The target was a bacterial thioredoxin domain-containing protein.

Target sequence: MNIRWKSLAMGVALSAAAFAAQAAGVLPFQPLHARDVPALLQTQHARPLIVEIWSLECSYCRENIARIAQWRRTVRQNVDVVMVSMDGPDQAEMLNRALAPLARDSKIGLARVPQYANAEDMPERLRAALDPGWQGEMPRTIILRPDGSRHASSGLLTPQTLDAALKD

Starting minibinder sequence: MSHMHEYYAQLFSNRKSRRAAIASFRQEVAELKQQLKEAKAAGKPDEEEIDLIEFDIDQVKDILEFLEKEDKAD

Computed backbone of the complex, before any changes:
């Protein structure tokens, strides 16, 4: 058993350690089950929602969050952004480490972006719930408009793709 | 209430963690305000950059004001 893990479980001052992790990284990863997806995708809000789906094995996925942030600032769009990792919550330390460079850039705002991690034993259940037509290519971006319409695409985002998905 | 406000309320339902989050977002606003000050003081101020920084401040303030309201109600 890992002595460092025991120390984190037993002796770390909960508030101070949790706050320090949030200040240097991202929000805690919340488990996301397939059954939770309808509530996540509810779009009866004043603002569009962008769901960025990623994994540790996806080399281009983190680039998309930076592109979304830069695009949002350029067009000054009030959009909500969440990230969904297809990796499980037991990989939270690796997920935090992967996001740390982006989280340090306050202009991106990644430190305040909701973080979800797959809680299904079979990741394909979560994938199918998020996007039934998706074949698993990453990065995957889902955009939900307040009127309930949606747009989904795989690959690196462009301003044109984002503009087209958000325009009426 | 936005989906994001519901997420933050659930995540920071504990008063101690909510106050830590409020402190962190206050620091982010302060950093953005410093960036705004520097952008306005530049030799050739870029109005597009200034408007963008102001947009970012407004977005963080929306989260911060929501959490502060939740904290007072708790």
């Amino acid at each position: 058993m890992n002595i460092r893990w025991k120390s984190l479980a037993m002796g770390v001052a909960l508030s101070a350690a949790a706050f320090a992790a949030q200040a240097a990284g991202v929000l805690p990863f919340q488990p996301l089950h397939a059954r939770d997806v309808p509530a996540l995708l509810q779009t009866q809000h004043a603002r569009p929602l962008i769901v960025e789906i990623w994994s540790l094995e996806c080399s281009y996925c983190r680039e998309n969050i930076a592109r979304i942030a830069q695009w949002r600032r350029t067009v000054r769009q009030n959009v909500d952004v969440v990230m969904v990792s297809m990796d499980g919550p037991d990989q939270a330390e690796m997920l935090n480490r992967a996001l740390a460079p982006l989280a340090r850039d306050s202009k991106i705002g990644l430190a305040r972006v909701p973080q979800y991690a797959n809680a299904e034993d079979m990741p394909e259940r979560l994938r199918a719930a998020l996007d039934p037509g998706w074949q698993g290519e990453m990065p995957r971006t889902i955009i939900l408009r307040p009127d309930g319409s949606r747009h989904a695409s795989s690959g690196l985002l462009t301003p044109q793709t984002l503009d087209a998905a958000l325009k009426d | 209430m936005s989906h994001m406000h519901e997420y933050y309320a659930q995540l920071f339902s504990n008063r101690k963690s909510r106050r830590a989050a409020i402190a962190s977002f206050r620091q982010e606003v302060a950093e953005l305000k410093q960036q705004l000050k520097e952008a306005k003081a530049a030799g050739k101020p870029d109005e597009e950059e200034i408007d963008l920084i102001e947009f970012d401040i407004d977005q963080v303030k929306d989260i911060l004001e929501f959490l502060e309201k939740e904290d007072k109600a708790d």

All structures and outcomes below were predicted rather than measured, and real binding may differ.

## Step 1: Q59S

The substitution Q59S, in binder helix 3, was expected to hurt and was not kept. Q59 had only grazed target R72 and Q77, and the serine variant could not be placed reliably on the target. Serine may have been too short to reach these residues, although such marginal contacts left the cause uncertain.

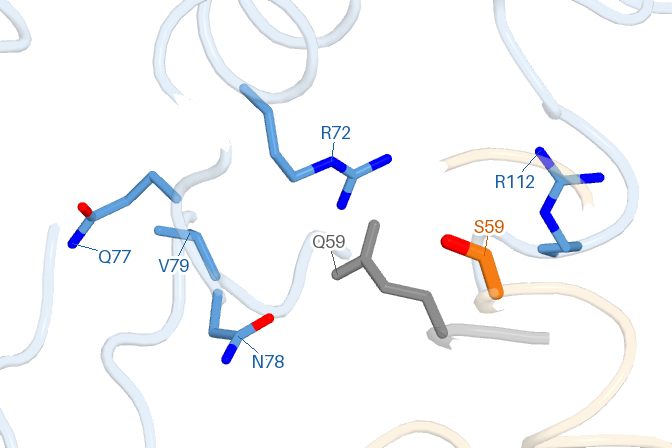
Binder Q59S near target R72, Q77 and R112, with the old side chain gray, the new one orange and target residues blue. Throughout, dashed lines are the polar contacts of just the one model drawn; the discussion ignores those that don't recur across predictions.

## Step 2: V60A

V60A, also in helix 3, was expected to make little difference, so valine stayed. It had rested against target R112, which the smaller alanine scarcely reached. In the shifted pose, binder M4 left target P114, while binder A21 met target F19 and binder D56 formed a salt bridge with R112. These gains may have offset the losses.

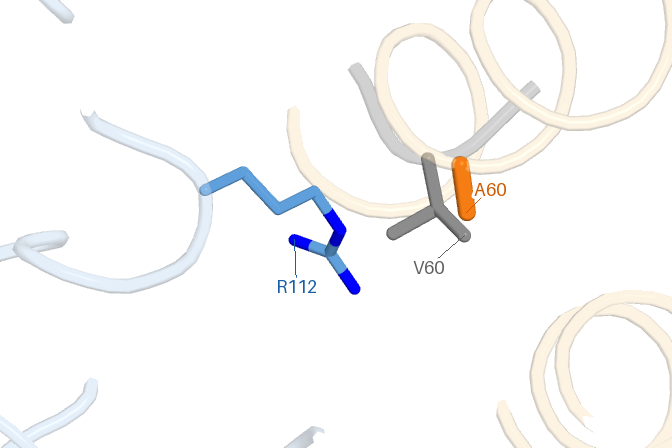
Binder V60A beside target R112, with the old binder superimposed on the new pose.

## Step 3: S24E

In helix 2, S24E was predicted to hurt, and the parent sequence was retained. The serine had made no consistent contact with the target, and the variant's placement was uncertain. A larger, charged side chain may have fitted poorly here, but no contact established this.

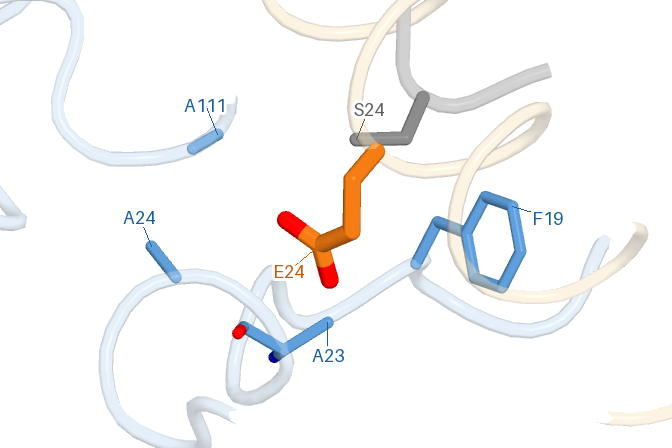
Binder S24E with target F19, A23, A24 and A111.

## Step 4: E48G

The helix 3 substitution E48G was expected to be harmful and was dropped. E48 had no stable partner on the target, and the variant lacked a dependable pose, so contacts did not explain the result. Glycine tends to destabilize helices and may have loosened this one.

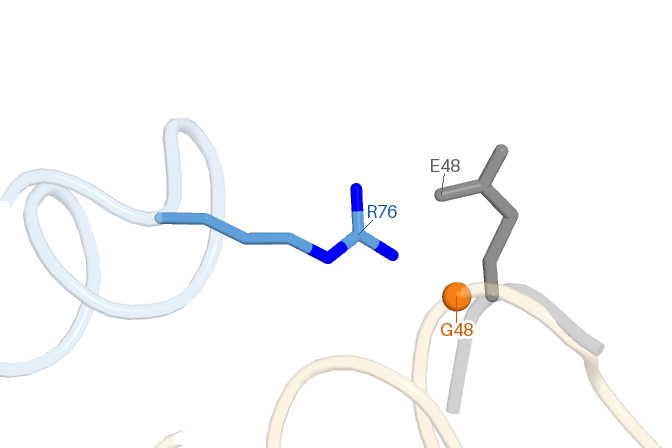
Binder E48G near target R76, with the variant superimposed on the earlier design's pose.

## Step 5: H3A

H3A, in helix 1, was expected to help greatly, and the variant became the parent sequence. Histidine had lain against target L40 and H45. Alanine instead settled against target T43 and D80, with a backbone hydrogen bond to D80. As the pose moved, binder Y7 gained contact with target Q115, and binder D56 formed a salt bridge with target R112. The small side chain probably let this end of the helix seat more closely.

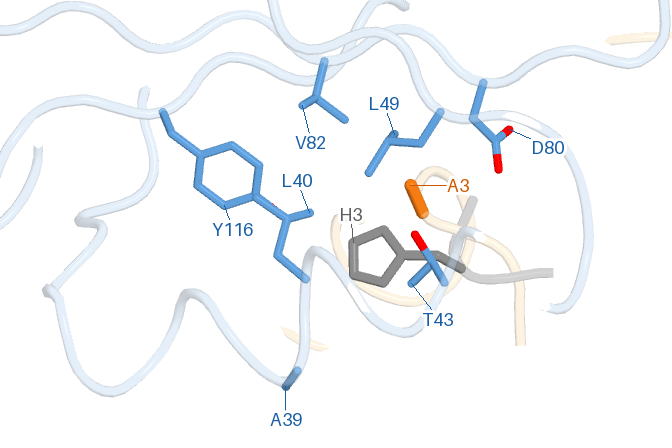
Binder H3A among target residues including L40, T43 and D80.

## Step 6: L11K

A large penalty was expected from L11K in helix 1, and it was rejected. Leucine had covered target P28 and Q30, whereas lysine touched only P28. The binder shifted, bringing its Y7 and Y8 against target L27 but separating its M4, Y7 and I63 from target P114, Q115 and R112, respectively. The surface around the proline appeared to suit a branched hydrophobic side chain better than a flexible, charged one.

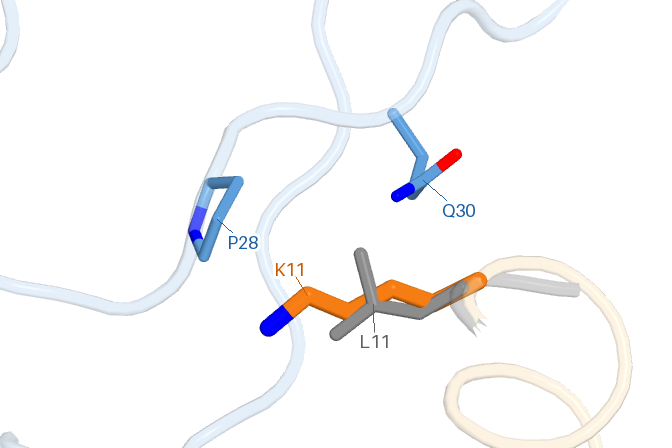
Binder L11K beside target P28 and Q30, with the old binder superimposed on the new pose.

## Step 7: I63R

I63R, in helix 3, was expected to hurt severely and was not carried forward. Isoleucine had made nonpolar contact with target R112. Arginine still touched that residue but brought a like charge close to it, making repulsion a likely cause. The altered pose also parted binder Y7 from target Q115 and binder L52 from target K107.

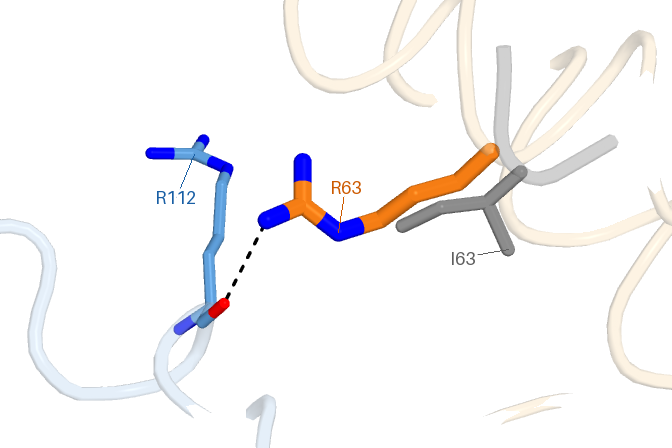
Binder I63R beside target R112.

## Step 8: E31L

No appreciable effect was expected from E31L in helix 2, and the parent sequence stood. Neither glutamate nor leucine engaged the target consistently, which may explain why exchanging a charge for a hydrophobic group mattered so little.

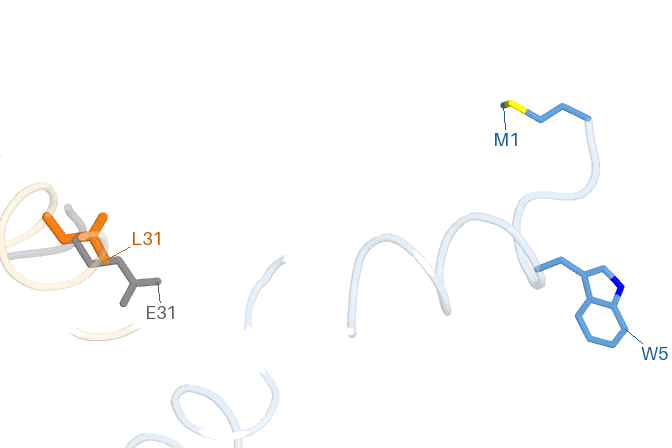
Binder E31L with target M1 and W5.

## Step 9: Y8W

The helix 1 substitution Y8W was expected to hurt substantially, so tyrosine was retained. Tryptophan lay against target R112, which tyrosine had only brushed in the parent. However, the pose changed, and binder A3 lost its contacts with target T43 and D80, including the backbone hydrogen bond. Accommodating the larger ring apparently unseated the start of the helix, outweighing the local gain.

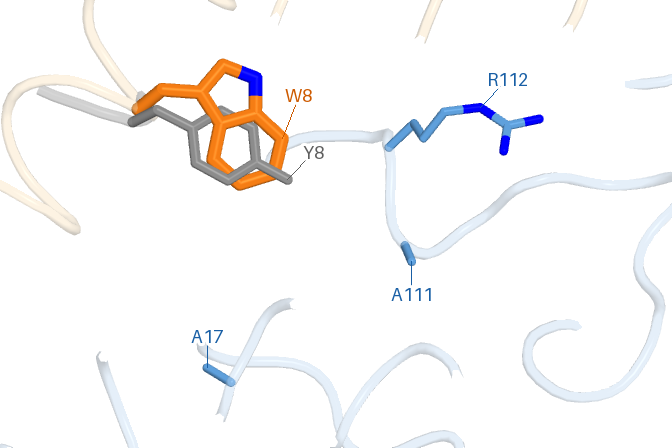
Binder Y8W with target A17, A111 and R112.

## Step 10: S2N

S2N, in the binder's N-terminal loop, was predicted to be neutral and was not adopted. Serine had made glancing contact with target T43, R47 and D80, while asparagine leaned on R47 in a shifted pose. This firmer contact near the chain end seemed to add little.

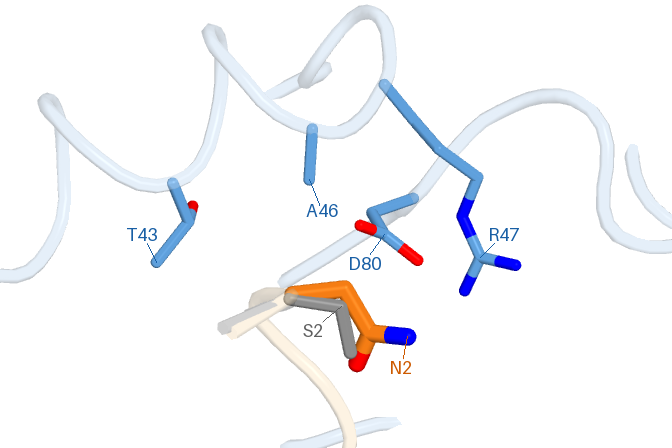
Binder S2N with target T43, A46, R47 and D80.

## Step 11: Q10V

Q10V, in helix 1, was expected neither to help nor to hurt, and glutamine stayed. Both side chains rested on target Q30, suggesting that the contact did not require the binder's amide. Binder Y7 gained a backbone hydrogen bond to Q30 and binder S24 met target F19, while binder L11 lost contact with Q30.

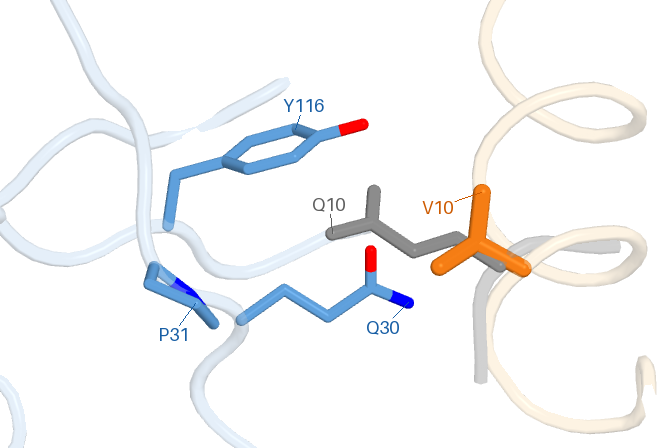
Binder Q10V with target Q30, P31 and Y116.

## Step 12: Q35I

In helix 2, Q35I was expected to hurt and was discarded. Neither residue held a steady contact with the target, yet the pose moved, and binder A3, L52 and I63 lost contact with target T43, K107 and R112, respectively. The harm therefore seemed indirect, and the contacts did not reveal what caused the movement.

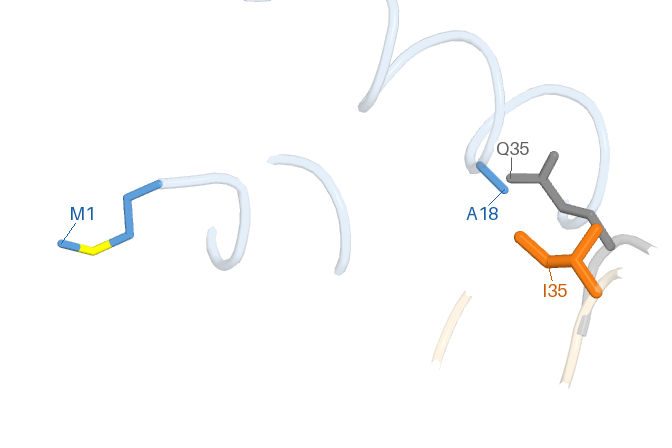
Binder Q35I with target M1 and A18.

## Step 13: Q27K

Essentially no change was expected from Q27K in helix 2, which left the parent sequence in place. Like glutamine, lysine found no lasting partner on the target, so the added positive charge presumably had little to act on.

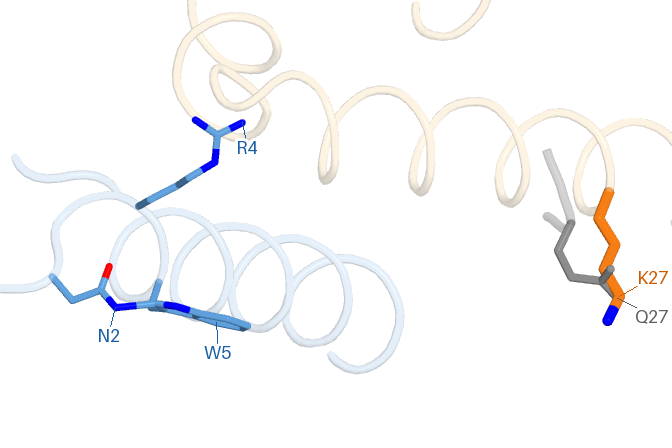
Binder Q27K with target N2, R4 and W5.

## Step 14: Q59E

The helix 3 substitution Q59E was expected to help and joined H3A in the parent sequence. Glutamine had been lying against target R112. Glutamate preserved that contact and added salt bridges to target R72 and R112. It probably helped by combining glutamine's reach, which serine had lacked, with a charge complementary to the arginines.

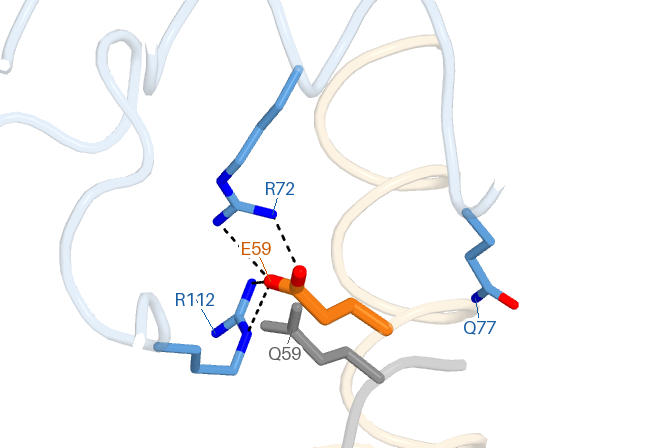
Binder Q59E with target R72, Q77 and R112.

## Step 15: Y7F

Y7F, in helix 1, was expected to have little net effect and was not kept. Tyrosine had contacted target Q30, P114, Q115 and Y116 and hydrogen-bonded to the backbone of target P28. In a shifted pose, phenylalanine kept the packing and touched P28 without the hydrogen bond. The aromatic ring thus appeared to matter more than the hydroxyl.

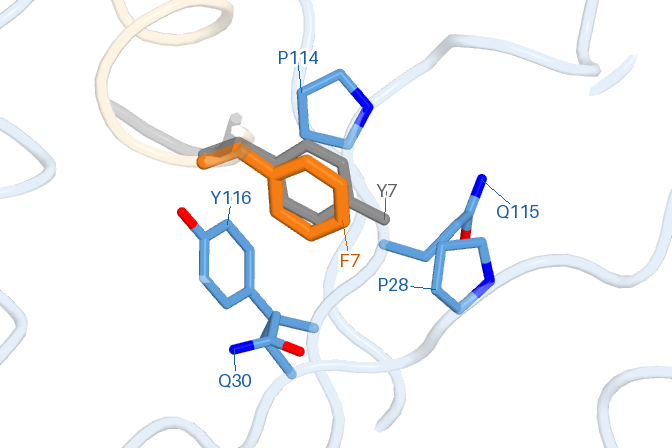
Binder Y7F with target P28, Q30, P114, Q115 and Y116.

## The resulting design and its interface

The best design carried H3A and Q59E. It was predicted to be far better than the starting sequence, with a confidently modelled interface.

Final sequence: MSAMHEYYAQLFSNRKSRRAAIASFRQEVAELKQQLKEAKAAGKPDEEEIDLIEFDIDEVKDILEFLEKEDKAD

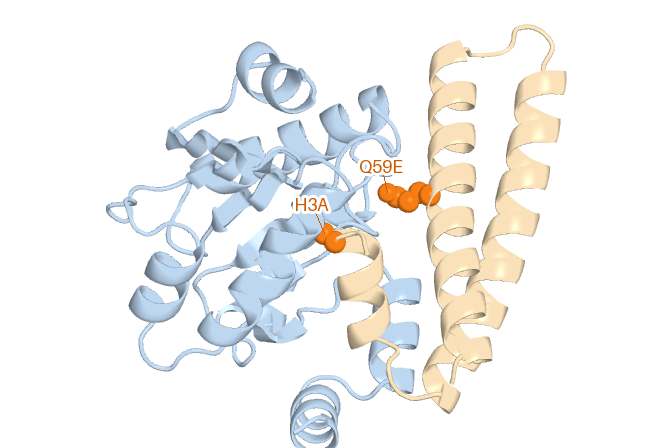
The final complex, with the target pale blue, the binder pale orange and the side chains changed by H3A and Q59E as orange spheres.

Along binder helix 1, the predictions favored uncharged side chains of well-matched size. These were a small residue at position 3 against target T43 and D80, an aromatic ring at 7 against target Q30 and P114 to Y116, and a hydrophobic residue at 11 over target P28 and Q30. Tyrosine was preferred to tryptophan at position 8, and in the final model it hydrogen-bonded to the backbone of target R112. Binder F12, A21 and S24 also lay against target F19.

Along helix 3, the predictions favored acidic and hydrophobic side chains facing the target's arginines. Binder E59 paired with target R72 and R112, binder D56 with target R73 and R112, and binder D58 with target R76, while binder E28 reached R112 from helix 2. Of these acidic positions, only 59 was varied. Binder L52, F55, V60 and I63 supplied the packing on this basic surface, with alanine tolerated at 60.

The predictions disfavored positive charge at binder positions 11 and 63, extra bulk at 3 and 8, and serine at 59. They also disfavored glutamate at 24, isoleucine at 35 and glycine at 48, indicating that a position without steady target contact was not necessarily free to change.